Mutating a minibinder against a Desulfobacterales gliding motility protein

Target sequence: MAPEYDDVTFTEYTLGPEQLERIEDILSVDLVRSGVHSVLLIDMAGNIIAKGDNGQCEHDVYSLAALASANFAAVDTMAKIVGEDEFSLLFHKGETESIHFSKVQSEFLLISIFGKEVSLGLLRLKVAEAIEKIKDVWKQ

Starting binder sequence: GPIKFTKKQQKRIKRKLRKYLRKQLKKFRKAKAAGDKKKIKWLALMTRIALNRNREKLYNYANVINEFIEYLANGGKLDPKDKKKVFDFL

The target is a gliding motility protein from Desulfobacterales, possibly just one domain of it. Our 90-residue minibinder meets it with two helices. Both lie against a loop near the target's N terminus, where acidic Asp6, Asp7 and Glu12 mingle with hydrophobic Val8, Phe10 and Tyr13. The second binder helix also reaches the target's Asn47 and Ile49, and a target helix carrying Pro17, Leu20, Glu21 and Glu24.

Every structure and binding change here is computed, not measured. A script picks the mutations, and each step is compared with the running best, initially the starting design.

Step 1. Q: Would dropping Asn54Tyr with Lys57Asn mean missing a better binder? A: No, predicted binding declines sharply. On the binder's second helix, Asn54 normally hydrogen-bonds to the backbone of target Thr9, and Lys57 to that of target Tyr5 and Asp7. The variant has no reliable placement on the target. A bulky ring and a shortened side chain may disrupt this hold on the loop, though either could be responsible.

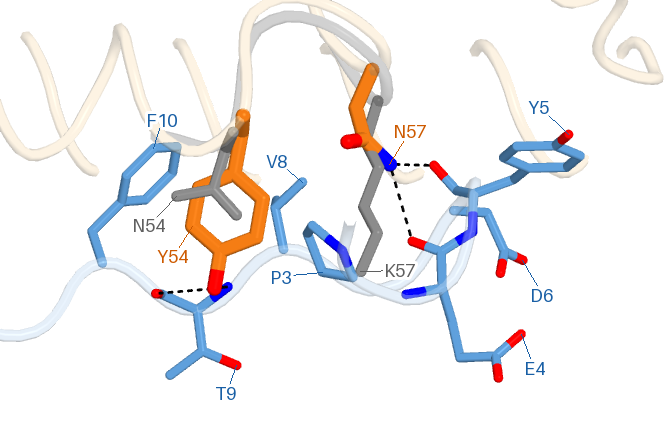
Asn54Tyr and Lys57Asn near target Tyr5, Val8, Thr9 and Phe10, with old side chains gray, new ones orange and target residues blue. Dashes in these pictures mark polar contacts in a single prediction; a bond that most other predictions lack is treated as absent in the text.

Step 2. Q: Do Lys38Arg and Asn54Trp make this binder stickier? A: No, it is predicted to be less sticky. Arg38, early in the second helix, keeps lysine's salt bridge to target Glu21 and adds one to Glu18. Trp54 preserves the bond to the target's Thr9 backbone and spreads along the loop from Asp7 to Phe10. These extra contacts don't explain the decline, and the pair is set aside.

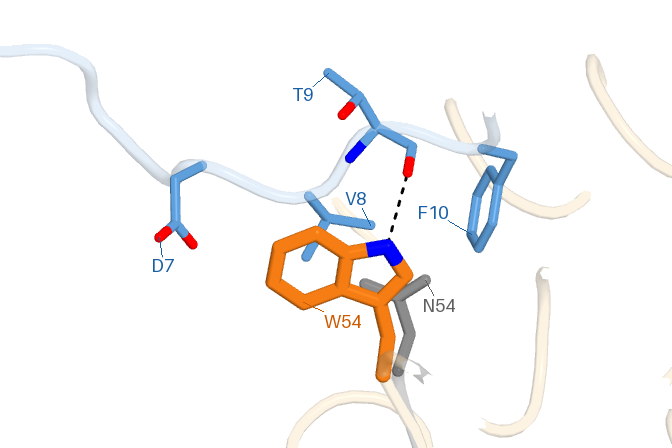
Asn54Trp beside target Asp7, Val8, Thr9 and Phe10, with the old binder laid onto the new pose.

Step 3. Q: Which way does binding move with Asn52Leu? A: Steeply downward, in the prediction. The binder's Asn52, midway along the second helix, hydrogen-bonds to target Asn47. Leucine is similar in size but has no polar group, and the variant finds no convincing pose. This spot may be a poor home for a greasy side chain.

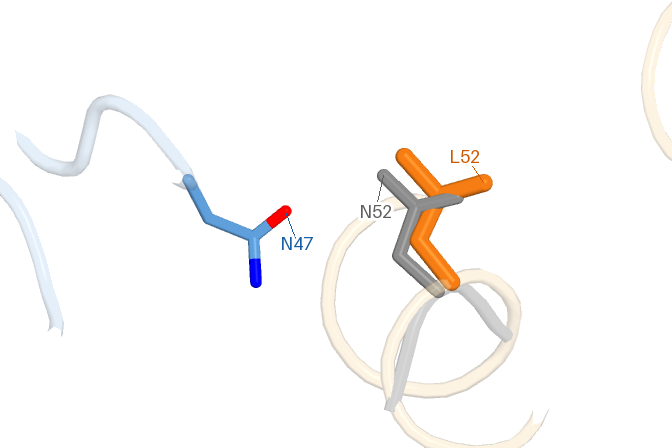
Asn52Leu near target Asn47, with the variant laid onto the earlier design's pose.

Step 4. Q: Do Phe5Gln and Lys38Arg undermine what the running best does well? A: No, they build on it, and predicted binding improves. Arg38 again bridges to target Glu18 as well as Glu21, a natural fit for its broad, positively charged tip. Binder position 5 lies in a loop and has no lasting target contact as either residue. Elsewhere, binder Lys57 gains packing against target Asp7, while binder Gln9 loses packing against Asp6. Credit can't be divided, and both mutations enter the running best.

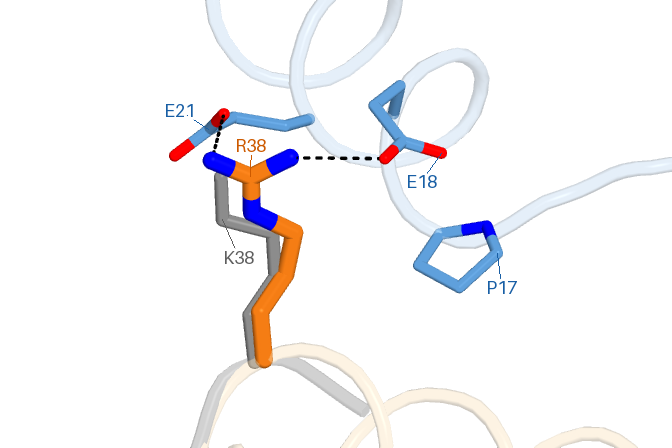
Lys38Arg beside target Pro17, Glu18 and Glu21.

Step 5. Q: What verdict would you give Gln5Val with Leu51Phe? A: Unfavourable; computed binding goes down. Binder position 5 still makes no consistent contact. On the second helix, Leu51 rests against target Phe10, but its larger replacement fails to hold that contact. Binder Tyr20 and Gln24 also lose their hydrogen bonds to target Glu12. The ring may fit poorly, although valine could contribute too.

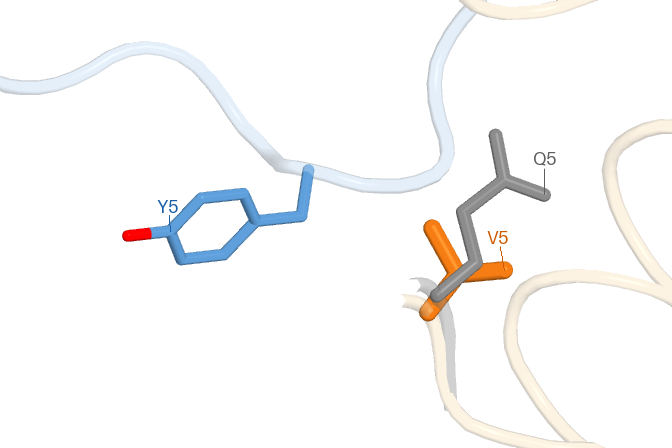
Gln5Val shown with target Tyr5.

Step 6. Q: Is binding impaired by Leu58Phe? A: Yes, the prediction is weaker. Further along the binder's second helix, Phe58 retains leucine's contact with target Phe10 and also reaches Val8. But the first helix pays: binder Lys16 leaves target Val8, Leu17 leaves Phe10, and Gln24 loses its bond to Glu12. The added bulk probably displaces useful neighbours, so leucine stays.

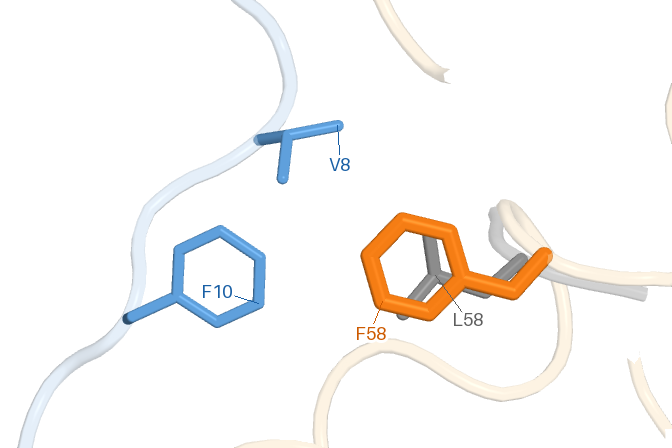
Leu58Phe beside target Val8 and Phe10.

Step 7. Q: If we discard Trp42Tyr with Asn52Phe, do we lose a better binder? A: No, expected binding falls a long way. Trp42, on the binder's second helix, covers target Leu15, Gly16, Pro17 and Leu20 and hydrogen-bonds to the Leu15 backbone. Tyrosine offers a smaller ring with different bonding geometry, while Phe52 puts another nonpolar group where asparagine met target Asn47. No dependable pose emerges, and either mutation might be the cause.

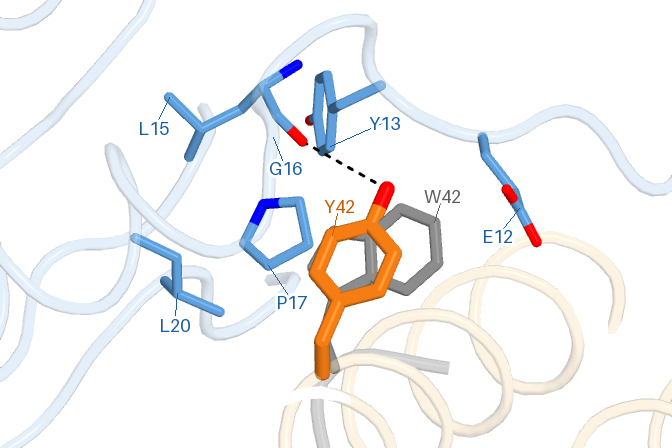
Trp42Tyr near target Leu15, Gly16, Pro17 and Leu20.

Step 8. Q: Is the binder stickier with Leu45Val and Ile49Asn? A: Yes, it is modelled as stickier. Both sit on the second helix. The smaller Val45 still touches target Leu20 and Ile49. Binder Asn49 gives up isoleucine's packing on target Ile49, stays against Tyr13 and Asn47, and adds hydrogen bonds to Tyr13 and the Ile48 backbone. Binder Arg48 now bonds to that backbone too.

This patch seems to welcome polar partners, though neither mutation is tested alone. Binder Asn52 loses its bond to target Asn47, so that bond alone probably doesn't explain step 3. Both mutations are carried forward.

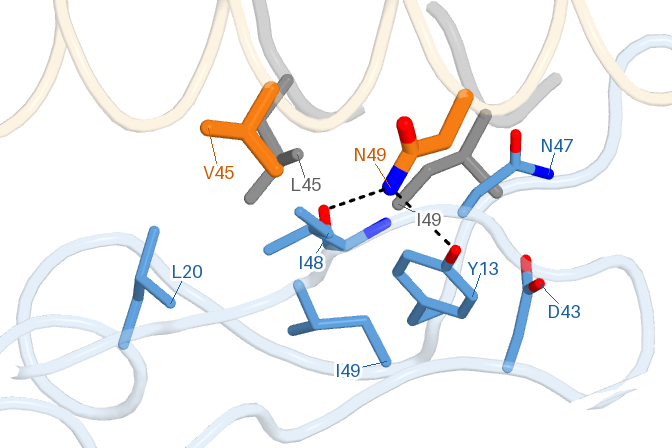
Ile49Asn and Leu45Val among target Tyr13, Leu20, Asn47, Ile48 and Ile49.

Step 9. Q: In which direction do Leu17Phe and Trp42Ile shift binding? A: Downward, by a large predicted margin. Leu17, on the binder's first helix, packs against target Phe10, where a ring could be cramped. Ile42 has neither tryptophan's broad face for target Pro17 and Leu20 nor its donor for the Leu15 backbone. Both explanations are plausible, but the variant's pose is too uncertain to choose between them.

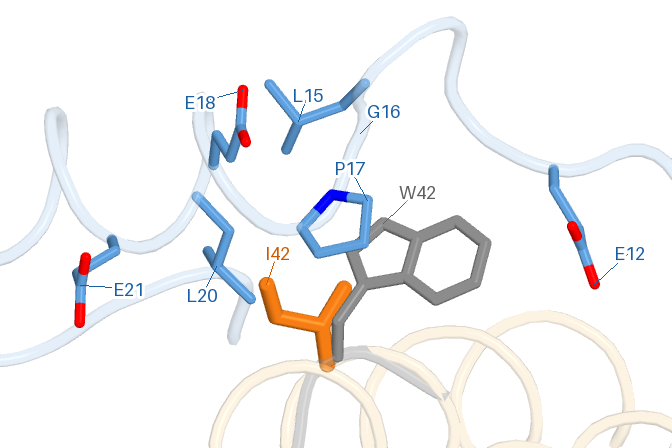
Trp42Ile near target Leu15, Pro17 and Leu20, with the variant laid onto the earlier design's pose.

Step 10. Q: Do Gln24His and Arg38Gln undercut the running best? A: Yes, predicted binding is much weaker. On the first helix, His24 bonds to target Tyr13 in place of glutamine's partner, Glu12. Neutral Gln38 bonds to the target's Pro17 backbone but forfeits the salt bridges to Glu18 and Glu21. Binder Tyr20 also lets go of target Glu12, and Leu17 of Phe10. Weaker engagement of the acidic residues is a likely cost, with blame undivided.

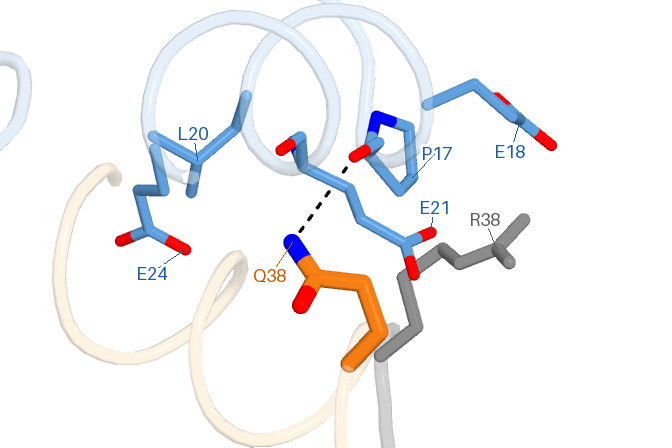
Arg38Gln beside target Pro17, Glu18 and Glu21.

Step 11. Q: What is the verdict on Arg38Lys? A: Neutral; computed binding is about flat. Lysine keeps the salt bridge to target Glu21 while losing touch with Pro17 and Glu18. A positive charge near Glu21 appears sufficient, which cautions against crediting arginine for step 4. The running best retains Arg38.

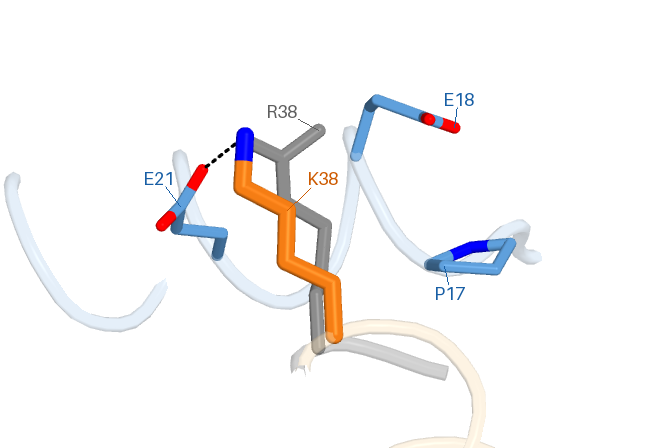
Arg38Lys beside target Pro17, Glu18 and Glu21.

Step 12. Q: Do Gln5Leu and Asn54Gln impair binding? A: Yes, according to the prediction. Binder Leu5 has no stable target contact. Gln54 keeps asparagine's bond to the target's Thr9 backbone and its packing on Val8 and Phe10. However, binder Arg48 loses its bond to the target's Ile48 backbone, and Asn49 its bond to Tyr13. The longer amide may nudge the helix, but Leu5 can't be ruled out.

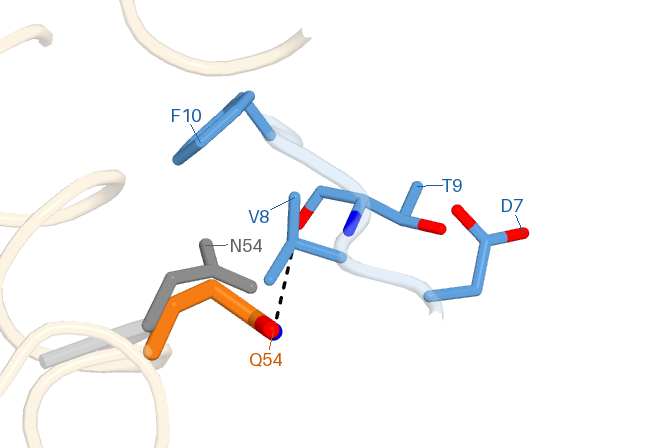
Asn54Gln beside target Asp7, Val8, Thr9 and Phe10.

Step 13. Q: Would leaving out Gln24Lys mean missing a better binder? A: Yes, keep it; it is predicted to bind better. On the binder's first helix, a hydrogen bond to target Glu12 becomes a salt bridge, while binder Arg12 loses its packing on target Asp7. This mutation comes alone, so the gain belongs to it, most likely through pairing opposite charges. Lys24 joins the running best.

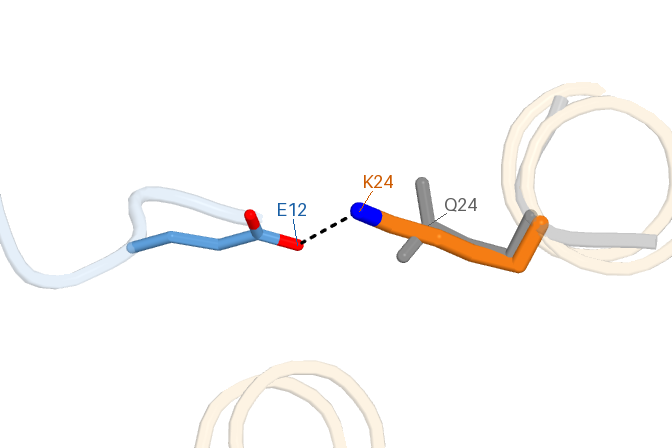
Gln24Lys beside target Glu12.

Step 14. Q: Does Ala50Leu make the binder stickier? A: No, far less sticky in the prediction. Ala50, on the binder's second helix, sets its methyl group against target Phe10. With leucine there, the complex has no trustworthy arrangement. The likely reading is that this close approach leaves little room for a bigger side chain, however hydrophobic.

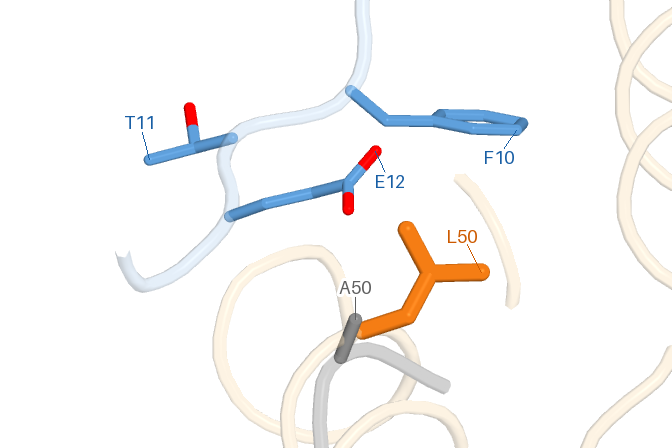
Ala50Leu near target Phe10, Thr11 and Glu12.

Step 15. Q: Where does Leu51Gly send binding? A: Sharply downward, as computed. Glycine removes the binder side chain that packs against target Phe10, and it also tends to destabilize helices. Either could explain why no clear pose remains. Together with step 5, this suggests that leucine's particular size and shape suit the position.

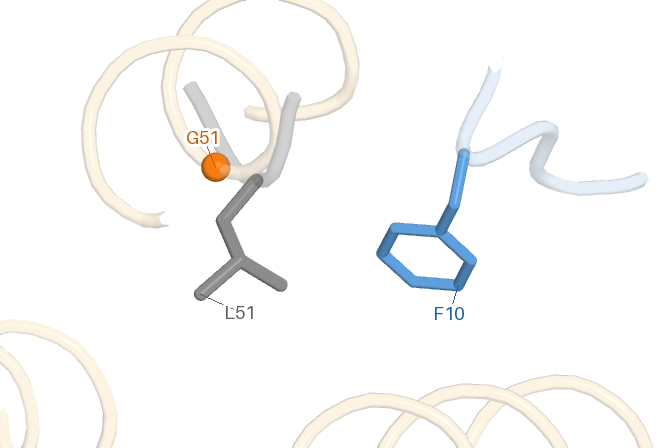
Leu51Gly near target Phe10.

Step 16. Q: Do Ile13Ala and Asn49Val undermine the running best? A: Yes, modelled binding weakens. Ala13, on the first helix, only grazes target Val8, where isoleucine packed. Binder Val49 still touches target Tyr13 and Asn47 but cannot make asparagine's hydrogen bonds, and binder Arg48 also releases the target's Ile48 backbone. New contacts from binder Gln5 and Gln9 to target Tyr5 apparently don't compensate. Either mutation could account for the loss.

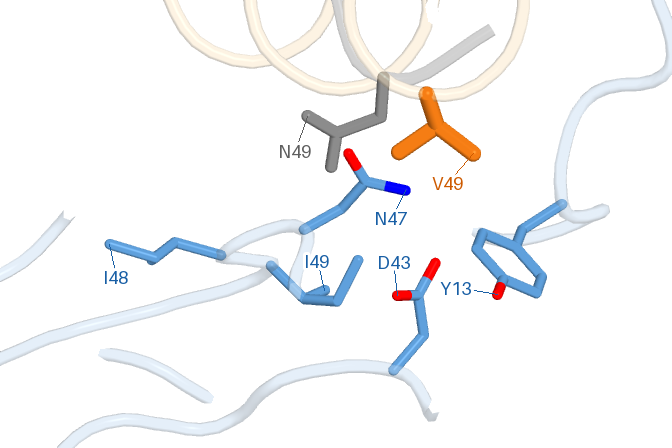
Asn49Val among target Tyr13, Asn47, Ile48 and Ile49.

Step 17. Q: How would you judge Leu58Thr? A: Neutral; predicted binding hardly moves. Threonine merely brushes target Val8 and Phe10, which leucine packs against, and binder Gln9 and Lys57 lose bonds to target Asp6 and Tyr5 respectively. Those losses make surprisingly little difference. Position 58 seems to tolerate shrinking better than the enlargement in step 6. Leu58 remains.

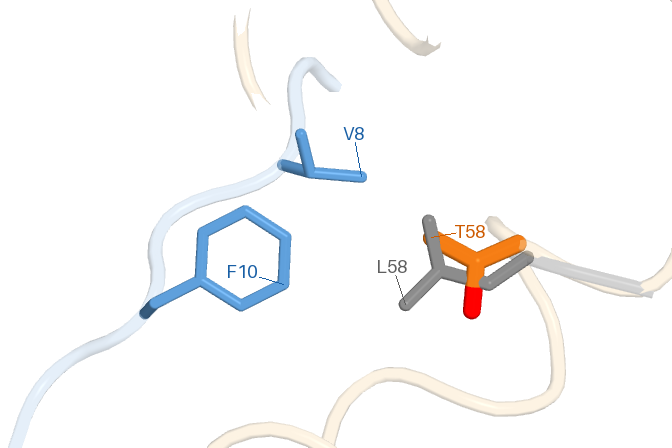
Leu58Thr beside target Val8 and Phe10.

Step 18. Q: Is binding impaired by Arg48Lys with Ala50Val? A: Yes, heavily, in the prediction. On the second helix, Lys48 loses arginine's bond to the target's Ile48 backbone and only skims Asn47 and Tyr62. Val50 touches target Glu12 as well as Phe10. Binder Val45 pulls away from target Ile49, and Asn49 loses its bond to Tyr13, despite new bonds from binder Asn49 and Asn52 to target Asn47. Crowding at position 50 would fit step 14, but lysine may share responsibility.

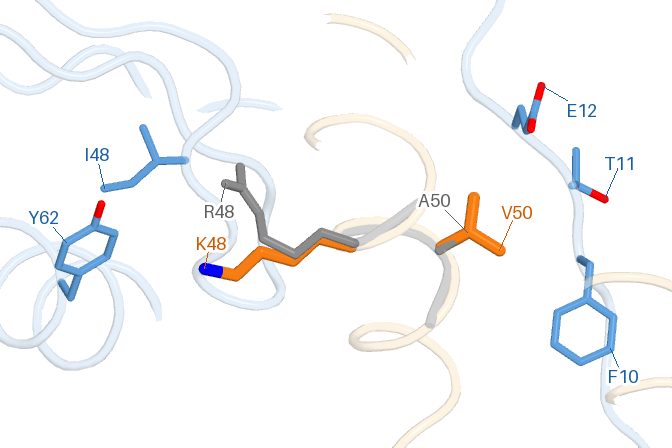
Ala50Val and Arg48Lys near target Phe10, Glu12, Ile48 and Tyr62.

The overall best is the design from step 13, carrying Phe5Gln, Gln24Lys, Lys38Arg, Leu45Val and Ile49Asn. It has a confidently modelled interface and is predicted to bind far better than the start.

Final binder sequence: GPIKQTKKQQKRIKRKLRKYLRKKLKKFRKAKAAGDKRKIKWLAVMTRNALNRNREKLYNYANVINEFIEYLANGGKLDPKDKKKVFDFL

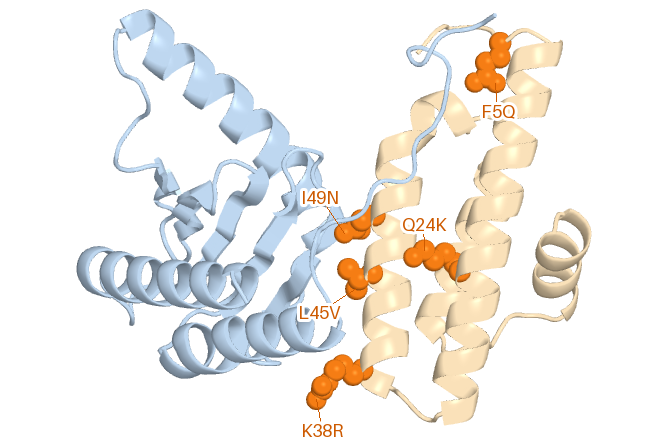
The whole final complex, with the target pale blue, the binder pale orange and side chains that differ from the start as orange spheres.

So what does this target want? Around its Val8 and Phe10, the predictions favor a snug hydrophobic fit from binder Ile13, Leu17, Ala50 and Leu51, with leucine or threonine at 58. Against the target's Pro17 and Leu20, they favor keeping the broad ring of binder Trp42, though it was only ever replaced alongside another mutation.

The target's acidic residues call for positive partners: lysine at binder position 24 for Glu12, and arginine or lysine at 38 for Glu21. Its exposed backbone and Tyr13 suit hydrogen bonds from binder Arg48, Asn49, Asn54 and Lys57, although the evidence for these comes from paired mutations.

The predictions argue against extra bulk at binder positions 50 and 58, glycine at 51 and large nonpolar groups at 52. More tentatively, they also disfavor enlarging Asn54, even when the bigger side chain touches more of the target.